# Design review: a minibinder against nitrite reductase

The target was nitrite reductase [NAD(P)H] from Planctomycetota.

Target sequence, possibly a single domain: MKDDDELCICFHVSRRKVVQYIRVEKPSRVSQLSQCFGAGTGCGWCRPYLKQLMQQERPESLELPNAEAYASRRIEYRQQHP

Starting binder sequence: SKELRRIWKKFVQGGEDERLDVLSALMRIFIKRHPEKDNPESISIFSKEASKILKTSKSFDEFEERFLELIQ

This is the structural model for those sequences.
């Protein structure tokens, strides 16, 4: 996943926005990422990845799926969570 | 309302994962009420205010009154 790829697809929140929020605001809880343009409060697909970013010492270096794979897996997730 | 009471109970009784579910439910109500505010800045402001209302309300009645005022 590149920096400008959408991590929260529901609200069009990029990886860059989330990583920047974590670096500046230093949230202690993943639910506080909702203050980053609603991240995690849509369909819920991005929540495991938000948790992974919060656990990283260097969130900008976390390996995430490319945008195509990420979006395809979200479609499958949403079919199971209408 | 019955939906807001269920949301409030989930917040009070739940942990971190339930907080995201609660915020998702409130966000859905907000955007349904104000479809024109489905934009980054409005969503960020709502998320901050809704979180504050949840954390600082001492009862369901207080939560409901403050939330309905927020989304009027």
């Amino acid at each position: 996943m590149k920096d400008d790829d959408e991590l929260c697809i529901c609200f069009h929140v990029s990886r860059r926005k989330v990583v920047q929020y974590i670096r500046v605001e230093k949230p202690s809880r993943v639910s506080q990422l909702s203050q980053c343009f609603g991240a995690g409060t849509g369909c819920g697909w991005c929540r495991p990845y938000l948790k992974q970013l919060m656990q990283q010492e260097r969130p900008e270096s976390l390996e995430l799926p490319n945008a195509e794979a990420y979006a395809s897996r979200r479609i499958e997730y949403r079919q199971q969570h209408p | 309302s019955k939906e807001l009471r269920r949301i409030w109970k989930k917040f009070v009784q739940g942990g971190e994962d339930e907080r995201l579910d609660v915020l998702s439910a409130l966000m859905r109500i907000f955007i349904k009420r104000h479809p024109e505010k489905d934009n980054p800045e409005s969503i960020s402001i709502f998320s901050k205010e809704a979180s504050k209302i949840l954390k600082t309300s001492k009862s369901f009645d207080e939560f409901e009154e403050r939330f309905l005022e927020l989304i009027q």

The structures and the effect of each change were inferred from computational predictions, and none was measured.

## 1. K48→L

In the starting design, which served as the first reference, K48 on binder helix 3 rested against the target's Q35. Changing it to leucine was predicted to be harmless, and the reference stayed as it was. L48 only grazed Q35, which suggested that close packing here contributed little.

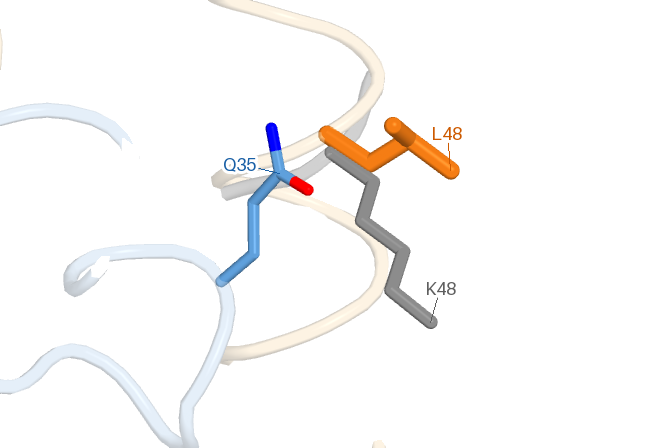
K48→L beside target Q35, with the old side chain in gray, the new one in orange and the target in blue. Here and below, any dashes link polar atoms that lie close in one sampled model; the discussion ignores those that don't recur across predictions.

## 2. E16→W

Tryptophan replaced E16 on helix 2, which lay against target R29 and V30 and hydrogen-bonded to the backbone and side chain of target S31. The design ranked lower and was set aside. It had no reliable predicted placement on the target, plausibly because a bulky ring could not accept the hydrogen bonds that the carboxylate had.

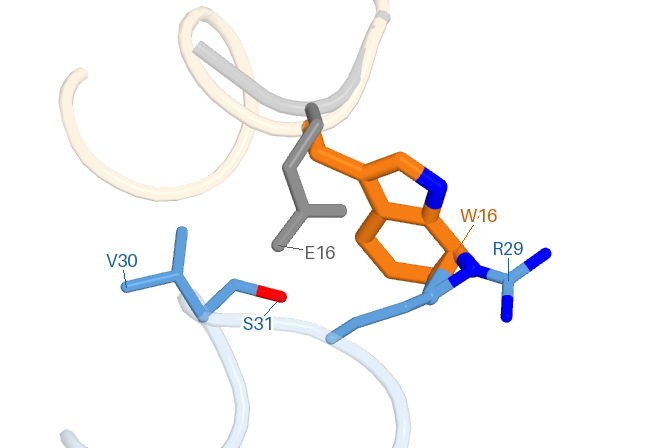
E16→W with target R29, V30 and S31.

## 3. D17→A

D17 on helix 2 formed a salt bridge with target K51. With alanine there, the design came out ahead in the prediction and became the reference. A17 made no consistent target contact, while binder I31 lost its packing against target F11 and binder S44 its hydrogen bond to the backbone of target Q35. These contact changes, all losses, did not explain the gain.

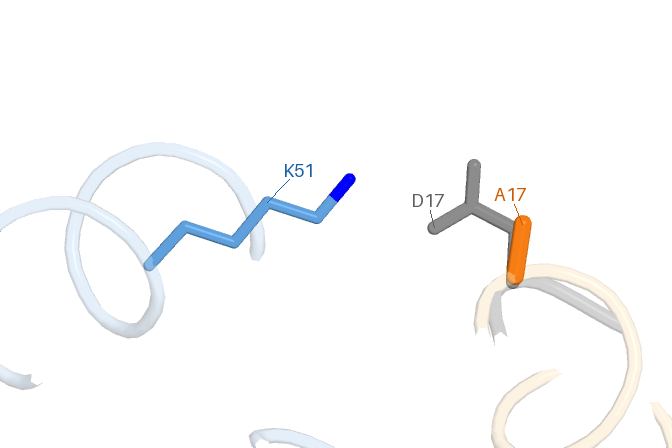
D17→A with target K51.

## 4. S24→H

S24 on helix 2, changed here to histidine, sat against target T41 and hydrogen-bonded to its backbone and to target R47. The result was a large predicted loss, and serine stayed. The binder's position became uncertain. A small hydroxyl probably fitted close to the target loop, where an imidazole ring had no room.

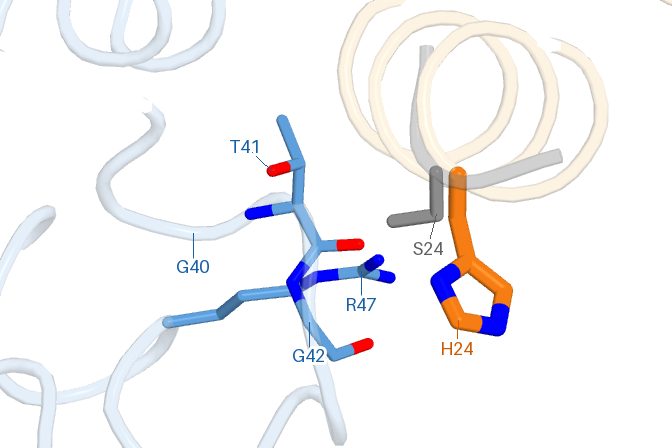
S24→H with target G40, T41, G42 and R47.

## 5. R19→Q

Glutamine was substituted for R19 on helix 2, whose positive charge lay near that of target R29. The change was predicted to be harmful and was dropped. No dependable arrangement of the complex emerged, leaving the cause unclear. The arginine may have contributed something, perhaps to the binder's own stability, that outweighed the apparent repulsion.

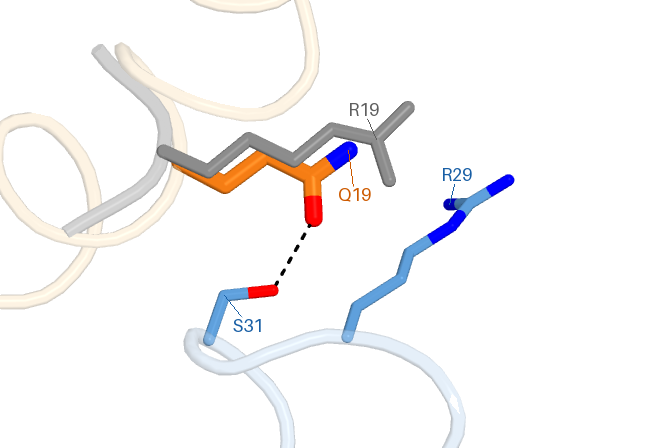
R19→Q with target R29 and S31.

## 6. E16→N

In the current reference, binder E16 formed a salt bridge with target R29 and hydrogen-bonded to the target's V30 and S31 backbone and S31 side chain. Asparagine ranked far lower and was not kept. The prediction could not settle on how the chains met. A neutral amide can still form hydrogen bonds, so the missing negative charge was a likely cause.

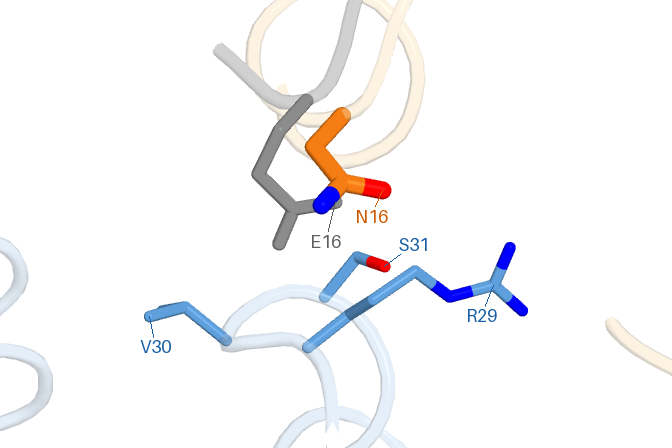
E16→N with target R29, V30 and S31.

## 7. S44→N

On helix 3, asparagine replaced S44, whose only target contact was packing against F37. This brought a large predicted gain, and the design became the reference. N44 kept that packing and added a hydrogen bond to the F37 backbone. Elsewhere, binder I31 returned to target F11, and binder S51 met target Q35. The longer amide seemed to reach a loop backbone that serine could not, perhaps seating the whole binder better.

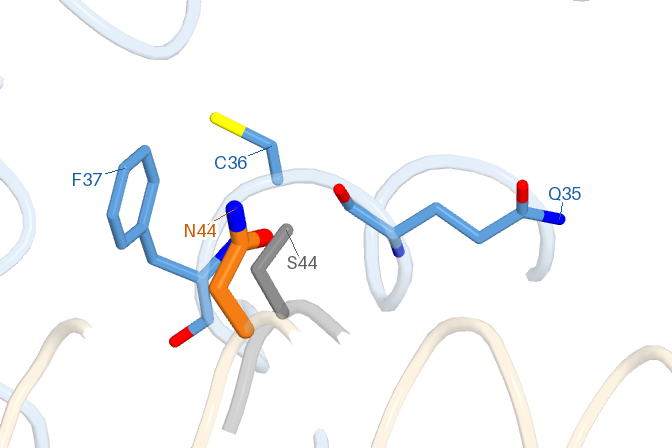
S44→N with target Q35, C36 and F37.

## 8. E16→D

Aspartate shortened binder E16, which at this stage paired with target R29 and hydrogen-bonded to target S31. The design ranked higher and was carried forward as the reference. D16 gave up the salt bridge but packed against R29 and S31, kept the S31 hydrogen bonds and also bonded to the backbone of target V30. A shorter, less flexible acid probably held its charge more precisely against these backbone groups.

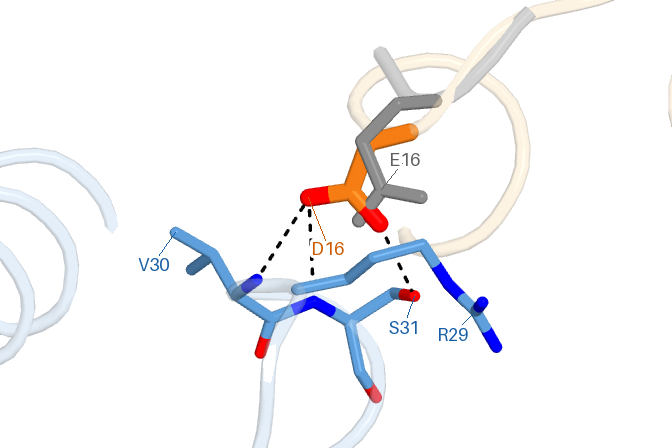
E16→D with target R29, V30 and S31.

## 9. P40→N

P40 on helix 3 leaned on target F37. Its asparagine variant came out behind in the prediction, so proline remained. N40 still touched F37 and even added a hydrogen bond to the backbone of target F11. Proline's rigidity or its nonpolar ring may have been worth more than that bond.

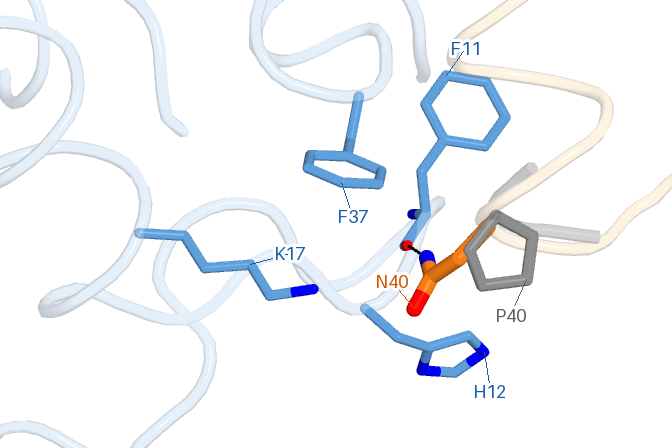
P40→N with target F11, H12, K17 and F37.

## 10. N44→H

Histidine took the place of binder N44, which packed against target F37 and bonded to its backbone. The change was predicted to be very harmful and was discarded. H44 kept both interactions and added a bond to the backbone of target Q35, so the contacts did not account for the loss. The larger ring may have fitted only with strain.

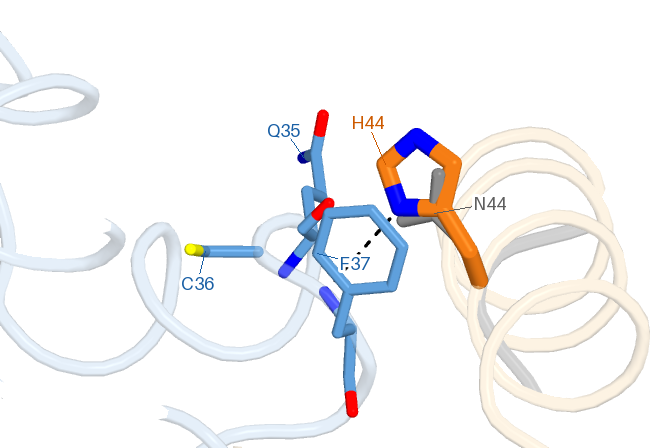
N44→H with target Q35, C36 and F37.

## 11. L23→Q

L23 on helix 2 made only glancing contact with target S31, S34 and T41. Glutamine there ranked lower, and leucine was retained. Q23 formed a hydrogen bond to S34, but this may not have repaid the cost of moving an amide out of water or of losing leucine's packing within the binder.

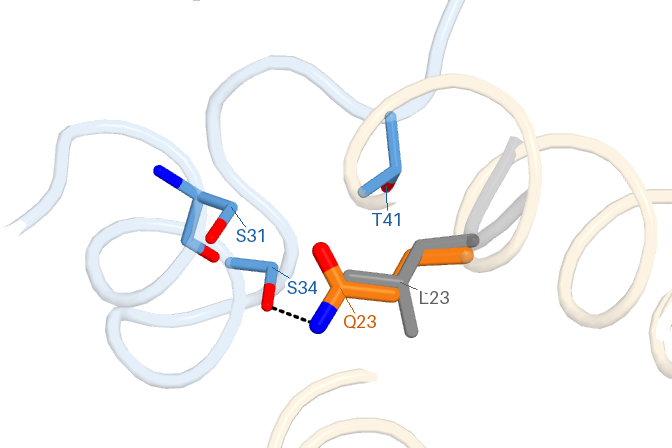
L23→Q with target S31, S34 and T41.

## 12. L20→N

Asparagine replaced L20 on helix 2, which nestled against target S31 and R47 and hydrogen-bonded to R47 through its own backbone. The design fell far behind in the prediction and went no further. It yielded no trustworthy model of the complex. The two side chains are similar in size, which pointed to a need for nonpolar surface here.

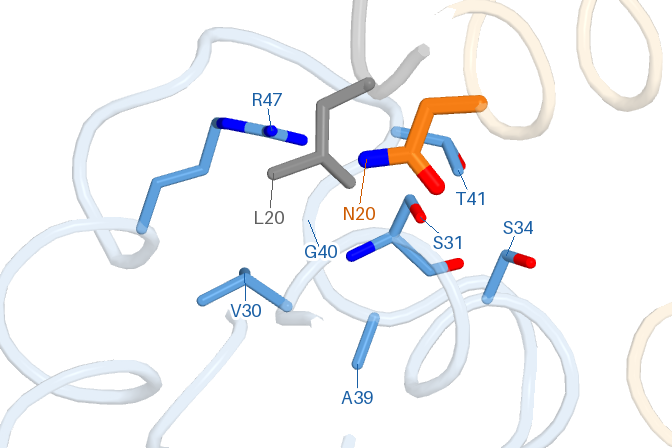
L20→N with nearby target residues including S31, G40 and R47.

## 13. K55→E

This change reversed the charge of K55 on helix 3, which only brushed target Q35. It was predicted to be helpful, making this design the reference. E55 had no lasting target contact, but binder K48 gained a hydrogen bond to the Q35 backbone. The benefit was probably indirect, perhaps a better charge match to a target rich in arginine and lysine.

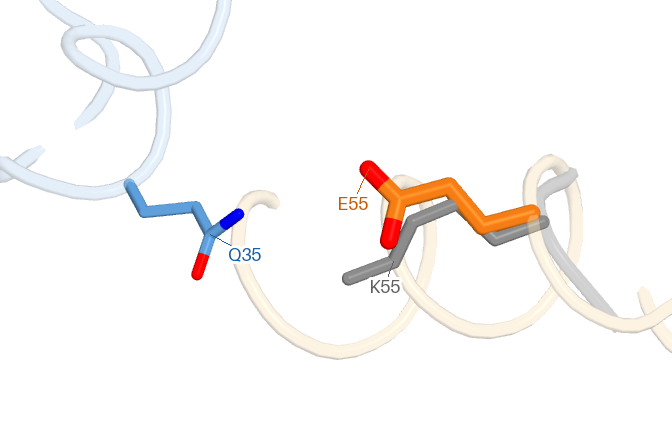
K55→E with target Q35.

## 14. S47→H

Binder S47 on helix 3 hydrogen-bonded to the target backbone at S34 and G38. Exchanging it for histidine gave a predicted loss, and the reference stood. H47 pressed against target S34, G38 and T41 without those bonds. Binder L20 and S24 also lost their hydrogen bonds to target R47, and binder I31 left target F11. The extra bulk appeared to disturb the seating of the neighbouring helix.

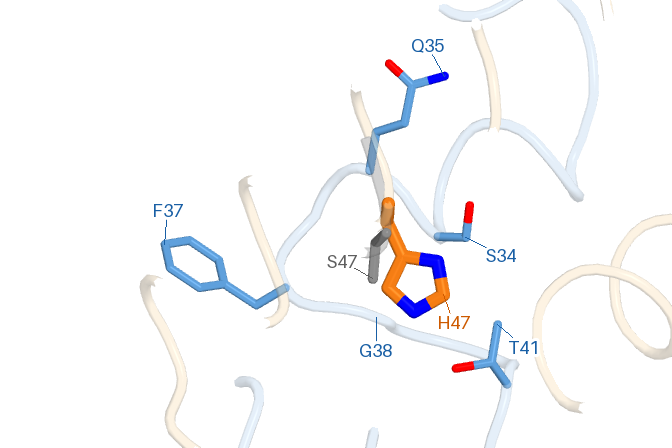
S47→H with target S34, Q35, F37, G38 and T41.

## 15. R19→K

Lysine replaced binder R19, which now rested on target S31 and was still near target R29. The design ranked about level, so arginine stayed. K19 lost the S31 packing but kept a positive charge near R29. Set beside the glutamine result, this suggested that the charge mattered more than the packing.

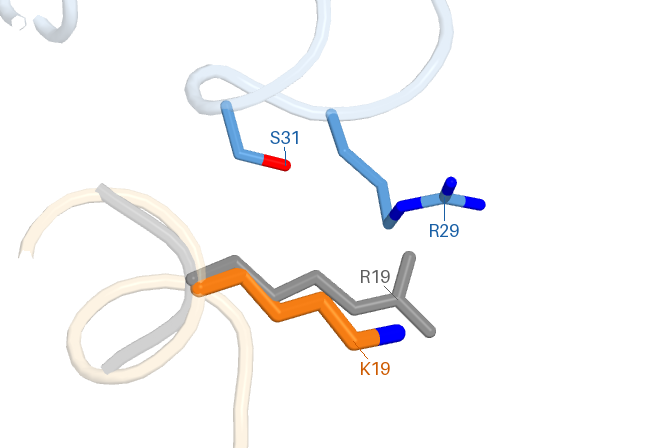
R19→K with target R29 and S31.

## 16. K48→N

Binder K48 by now both touched target Q35 and bonded to its backbone. Asparagine made no appreciable difference in the prediction and was not adopted. N48 preserved both interactions. Since leucine had also been tolerated earlier, the position seemed undemanding.

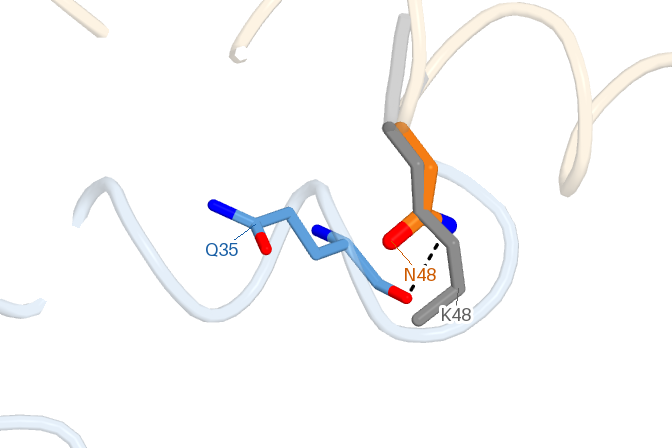
K48→N with target Q35.

## 17. L20→F

Phenylalanine was placed at binder L20, which lay against target S31 and R47. The design ranked below the reference and was not kept. F20 retained those contacts and the backbone bond to R47 while reaching target V30 and G40, and binder D16 also packed against V30. The wider contact did not explain the loss, though a rigid aromatic ring may have suited the space less well than leucine.

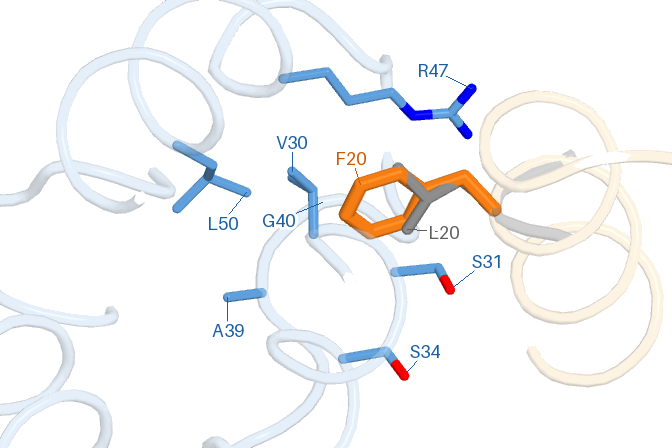
L20→F with nearby target residues including V30, S31, G40 and R47.

## The best design and what the target favors

Design 13, carrying E16→D + D17→A + S44→N + K55→E, was the best overall. It ranked far above the start, and its interface was predicted with confidence.

Final binder sequence: SKELRRIWKKFVQGGDAERLDVLSALMRIFIKRHPEKDNPESINIFSKEASKILETSKSFDEFEERFLELIQ

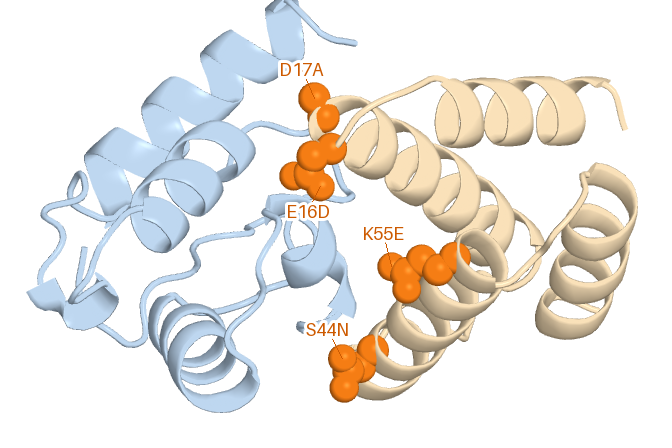
The final complex, with the target in pale blue, the binder in pale orange and side chains that differ from the start as orange spheres.

The predictions favored compact polar side chains that hydrogen-bonded to the target's backbone. On binder helix 2, these were a short acid at 16, facing target V30 and S31, and serine at 24, facing target T41. On helix 3, they were asparagine at 44, facing target F37, and serine at 47, facing target S34 and G38.

Around these, the predictions preferred leucine at binder positions 20 and 23, proline at 40 and a positive residue at 19. Alanine at 17 and glutamate at 55 were favored without steady target contact, while position 48 was permissive. Binder D21 paired with target R47, and binder M27, I31 and I43 covered target F11, but none of these was varied.

The predictions disfavored histidine at binder positions 24, 44 and 47, loss of charge at 16 or 19, amides at 20, 23 or 40, and an aromatic ring at 20. Several designs gained contacts yet ranked lower, so an extra hydrogen bond or broader packing was not in itself a sign of a predicted gain.